Mutating a nanobody against a DUF3343 domain protein

The target was a DUF3343 domain-containing protein from Oceanirhabdus, possibly a single domain of it: MDKIYLITFKNTHDAIKGESIANKKNVKVRVMPTPTKITKSCGISLEMNHENMLILKEEIKKEKMNINNIYLIKNGEYISSEIDNI

The starting nanobody, numbered sequentially along its chain, was: EVQLVESGGGLVQPGGSLRLSCAASGYTNSNYDAGWYRQAPGKGREFVAAIISDGGTIYADSVKGRFTISRDNSKNTVYLQMNSLRAEDTAVYYCAAERYDDDSEPYWGQGTQVTVSS

The two are predicted to dock like this:
Amino acid sequence: MDKIYLITFKNTHDAIKGESIANKKNVKVRVMPTPTKITKSCGISLEMNHENMLILKEEIKKEKMNINNIYLIKNGEYISSEIDNI
Amino acid sequence: EVQLVESGGGLVQPGGSLRLSCAASGYTNSNYDAGWYRQAPGKGREFVAAIISDGGTIYADSVKGRFTISRDNSKNTVYLQMNSLRAEDTAVYYCAAERYDDDSEPYWGQGTQVTVSS
């Protein structure tokens, strides 16, 4: 079973840059509204599989991508994930 | 004070098109990002599309390729061109504006109804 991750952002500029970085790395992402289970504020998120999350993990650790939080999606629930444990 | 007024909603058949407008007053577009959000009955308000001051855009995956956000700075107006409409696009559509350089809450319009039904 392939794991699915969600990356959240604090603002639209960071989300646009995040999508741009994913495209440059040929990482397939889906742009999603941030689920209301995570926040009652309207937000922008990127959803991707585990393989693609590992590629973006390196960009995040290099501080080239500015993110808010990372979640593992499991059985319709969002589980907060530490980047080093991915 | 910033005011946003949406227009262009209506009833349309599946596969049809609508163009939404968001007329802004009380600011210029140079310091504000703009976006479209939607809320279906019984659901939370969700992101649809956004355009930032330098022209960059981002779209929710569910509307990518069908919707286009744009703006006309001479009219202080943001547009959402909606093509290939589907029943799941039925919602109240809200325009939002926020300053990109602080954490202040967005300004919201009152919304315009879009109904996609045969």

All structures and binding outcomes here were predicted, not measured.

Round 1 changed the binder from I to V at position 58 in CDR2 and Y to W at position 100 in CDR3. In the model, the pair appeared to leave it far worse at binding. I58 had packed against target I16, E19, V31 and I44, and Y100 against target H13. The variant could not be placed reliably, and this round could not separate the two effects.

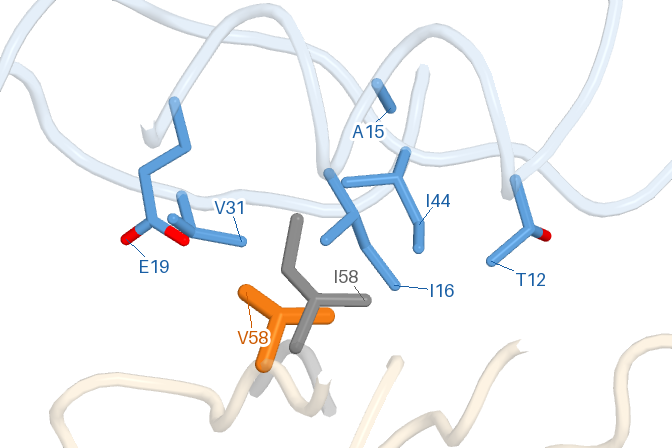
I to V at position 58, with the old side chain gray, the new one orange, and target residues including I16, V31 and I44 blue. Dashes in these pictures mark polar contacts in a single prediction; the discussion ignores those that don't recur across predictions.

When round 2 introduced T to I at position 57 and I to W at position 58, the predicted complex was far weaker. Binder T57 had only grazed target I16 and E19, whereas I58 sat against a largely hydrophobic patch. No trustworthy pose emerged. Tryptophan may have been too bulky, though its effect was not isolated.

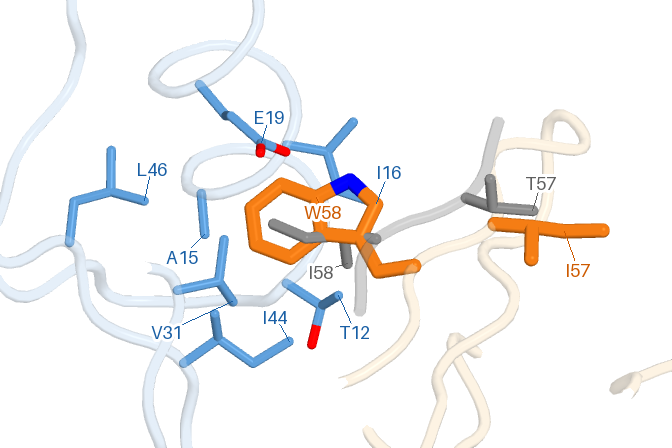
T to I at position 57 and I to W at position 58, with target I16, E19, V31 and I44.

In round 3, predicted binding after G to Y at position 56 in CDR2 was reduced. Glycine had scarcely reached target I16, and tyrosine packed against it. The added contact did not explain the decline.

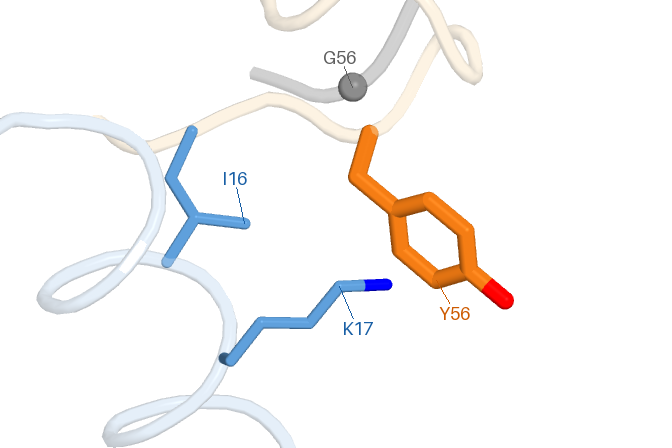
G to Y at position 56, with target I16 and K17.

For round 4, the model said that I to T at position 52 with I to G at position 58 greatly weakened the interface. Binder I52 had rested on target H13 and I16. Both mutations removed hydrophobic surface from CDR2, a plausible reason why no convincing complex formed.

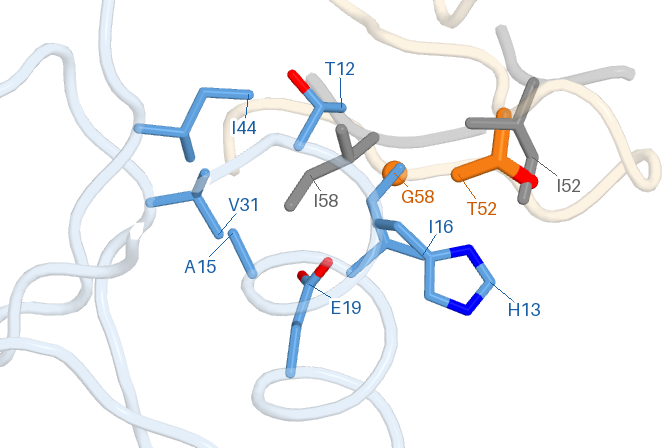
I to T at position 52 and I to G at position 58, with target H13, I16, V31 and I44.

Computationally, the round 5 binder, carrying N to D at position 31 in CDR1, bound better than the reference, until then the starting design. Neither residue made steady contact with the target, so contacts did not explain the gain. D31 was carried forward in the new reference.

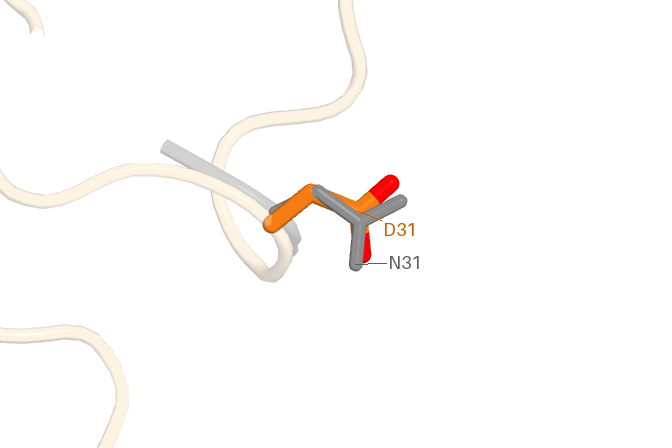
N to D at position 31, with no target residue close enough to draw.

In round 6, D to K at position 33 in CDR1 and Y to N at position 100 appeared to leave the modelled binder far worse at binding. D33 had hydrogen-bonded to target H13 while Y100 lay against it. The variant had no dependable pose, perhaps because reversing a charge and removing a ring disturbed the hold on that histidine.

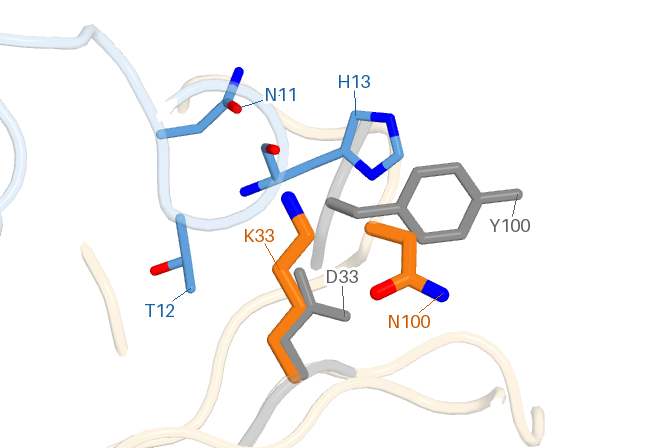
D to K at position 33 and Y to N at position 100, with target N11, T12 and H13.

When round 7 brought in D to V at position 33 and Y to L at position 59 in CDR2, the computed complex was weaker. V33 packed against target T12, but its side chain could not replace the hydrogen bond to H13. Position 59 still only brushed target V31, and binder F47 lost its packing on target P33. The missing hydrogen bond was a plausible but unproven cause.

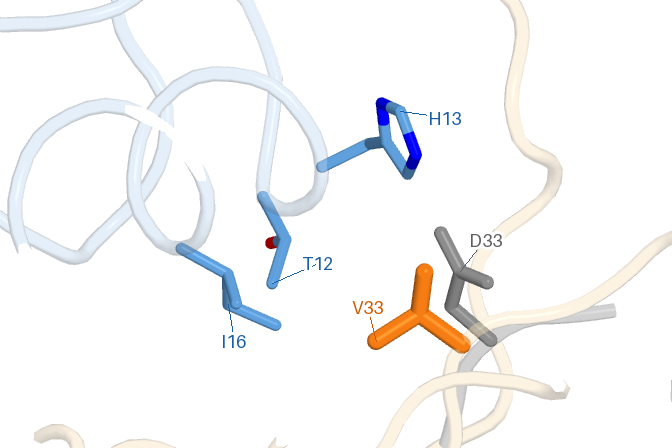
D to V at position 33, with target T12, H13 and I16.

In round 8, binding after Y to F at position 100 and D to S at position 103, both in CDR3, was predicted to fall. Phenylalanine kept the packing on target H13, and position 103 had no steady contact before or after. The contacts did not reveal whether the lost hydroxyl or the lost charge mattered.

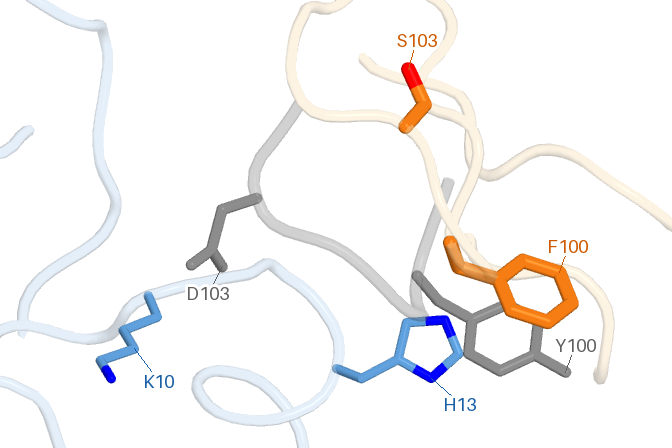
Y to F at position 100 and D to S at position 103, with target K10 and H13.

Round 9 tested I to V at position 58 alone, and the model said it severely weakened the interface. In the reference, I58 lay against target A15, I16, E19, V31 and I44. With valine the binder could not be confidently positioned. Valine is just one carbon smaller, which suggested that this patch needed to be filled closely.

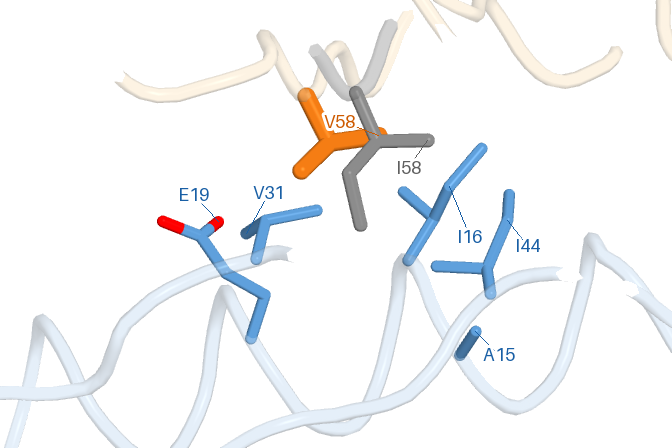
I to V at position 58, with target A15, I16, E19, V31 and I44.

The round 10 binder, carrying I to L at position 58, was computed to bind far less favorably than the reference. No reliable pose replaced the isoleucine's packing. Leucine has the same size but branches differently, so shape seemed to matter as well as volume.

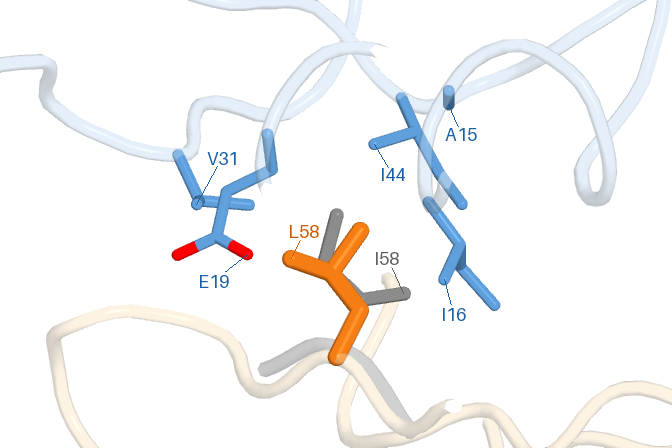
I to L at position 58, with target A15, I16, E19, V31 and I44.

In round 11, G to F at position 56 appeared to leave the modelled binder about as good as the reference, which stayed in place. Phenylalanine turned a glancing contact with target I16 into packing. As with tyrosine, an aromatic ring there brought no evident benefit.

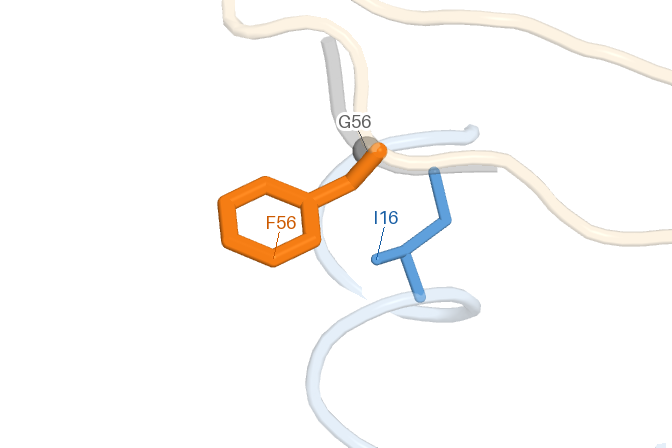
G to F at position 56, with target I16.

When round 12 introduced G to R at position 56, the predicted complex was tighter, and this variant became the reference. Arginine also packed against target I16. Since both aromatic residues had done so without helping, packing alone seemed insufficient. A flexible chain with a charged, hydrogen-bonding tip may have suited the site better.

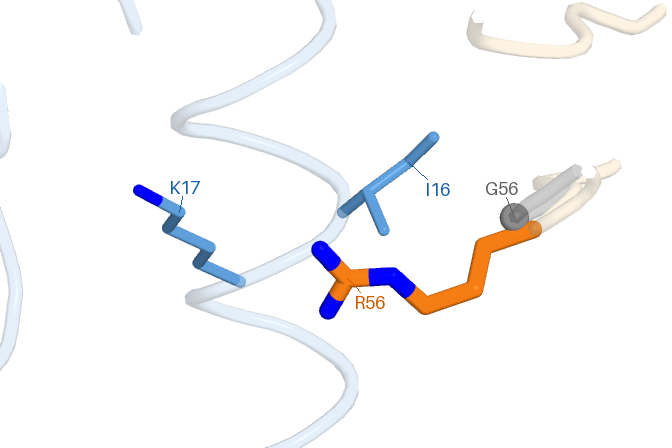
G to R at position 56, with target I16 and K17.

In round 13, expected binding after D to I at position 33 and Y to H at position 59 dropped sharply. Binder D33 had hydrogen-bonded to target H13, and Y59 had just skimmed target V31. The variant gave no credible pose. A nonpolar residue at 33 was again a suspect, and again had not been tested alone.

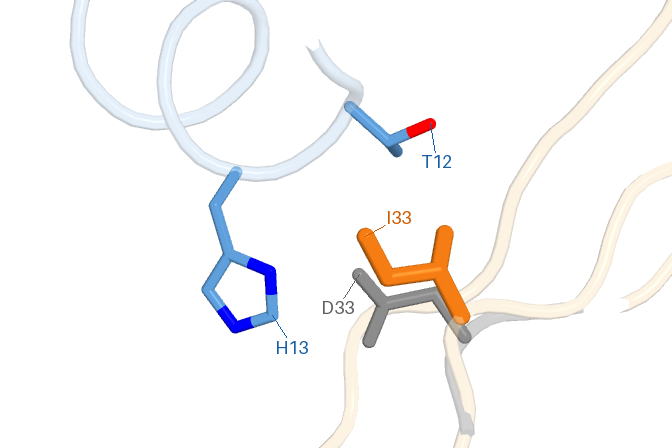
D to I at position 33, laid onto the earlier design's pose, with target T12 and H13.

Round 14 repeated I to L at position 58, now alongside R56, and the model said it greatly weakened the interface. This time leucine packed against the same target residues as isoleucine. Binder F47 gained contact with target V31, while binder K64 lost its salt bridge to target E19. Leucine may have shifted the fit, even with its own neighbours unchanged.

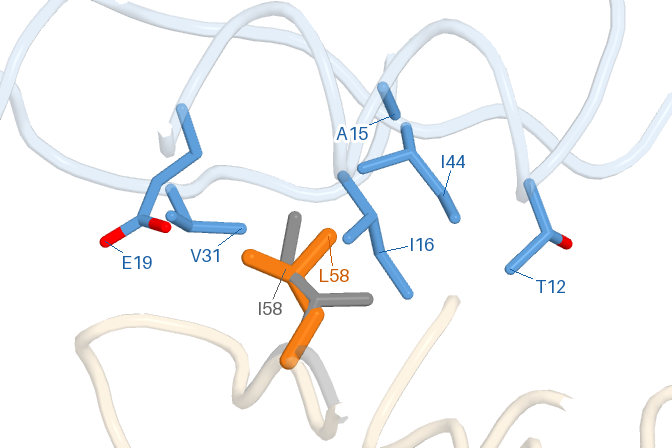
I to L at position 58, with target residues including I16, E19, V31 and I44.

Computationally, the round 15 binder, carrying D to F at position 33, bound far worse than the reference. It could not be placed with confidence. This single mutation suggested that the site beside target H13 preferred a small hydrogen-bonding acid to a large nonpolar ring, consistent with the earlier pairs.

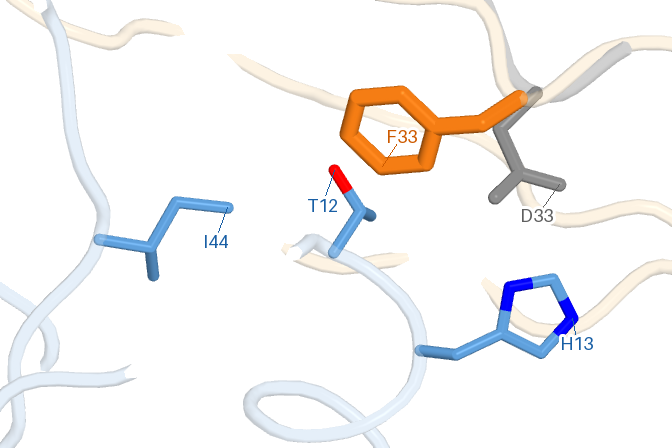
D to F at position 33, laid onto the earlier design's pose, with target T12, H13 and I44.

In round 16, Y to D at position 100 appeared to leave the binder worse at binding in the model. Tyrosine had packed against target H13, which the shorter aspartate hardly reached. Lost packing probably contributed, although round 8 had shown that a design could keep it and still decline.

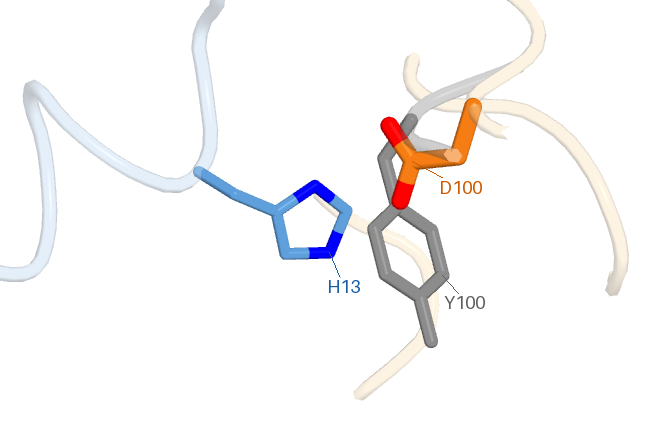
Y to D at position 100, with target H13.

When round 17 introduced I to N at position 52 and Y to H at position 59, the predicted complex was tighter, and both were kept. I52 had contacted target T12, H13 and I16, whereas N52 retained only I16. Position 59 still grazed target V31. Binder D33 now packed on target T12 and hydrogen-bonded to the backbone of H13 instead of its side chain. Binder F47 gained target V31, while binder Y37 and R45 lost contact with target C42. The pair may have let the nanobody settle differently, but neither mutation could be credited alone.

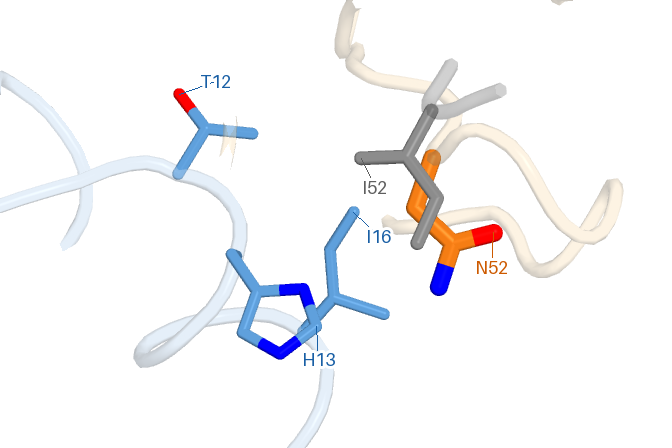
I to N at position 52, with target T12, H13 and I16.

That variant was the best overall, predicted to bind far better than the start, with a confidently modelled interface. It carried D31, N52, R56 and H59: EVQLVESGGGLVQPGGSLRLSCAASGYTNSDYDAGWYRQAPGKGREFVAAINSDGRTIHADSVKGRFTISRDNSKNTVYLQMNSLRAEDTAVYYCAAERYDDDSEPYWGQGTQVTVSS

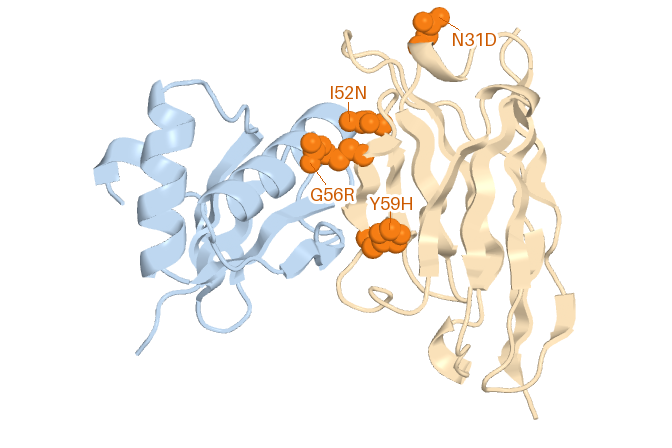
The final complex, with the target pale blue, the binder pale orange, and side chains that differ from the start as orange spheres.

For this target, the predictions favored isoleucine at binder position 58, fitted against target I16, E19, V31 and I44. Around target T12 and H13 they favored aspartate at 33 and tyrosine at 100, with binder E98 also hydrogen-bonding to T12 in the final model. At 56 they preferred arginine, which ultimately lay against target I16 and hydrogen-bonded to S20. They also favored N52 and H59 as a pair, and D31 for reasons the contacts left open.

The framework contributed too, though these positions were never mutated. Binder E46 and the aromatic F47 covered target P33, with F47 also reaching V31 and I44. The acidic D61 formed a salt bridge with target R30 and a backbone hydrogen bond with V31. The predictions argued against resizing or rebranching the side chain at 58, making 33 nonpolar or positive, shrinking 100, or expecting an aromatic ring at 56 to help simply by adding contact.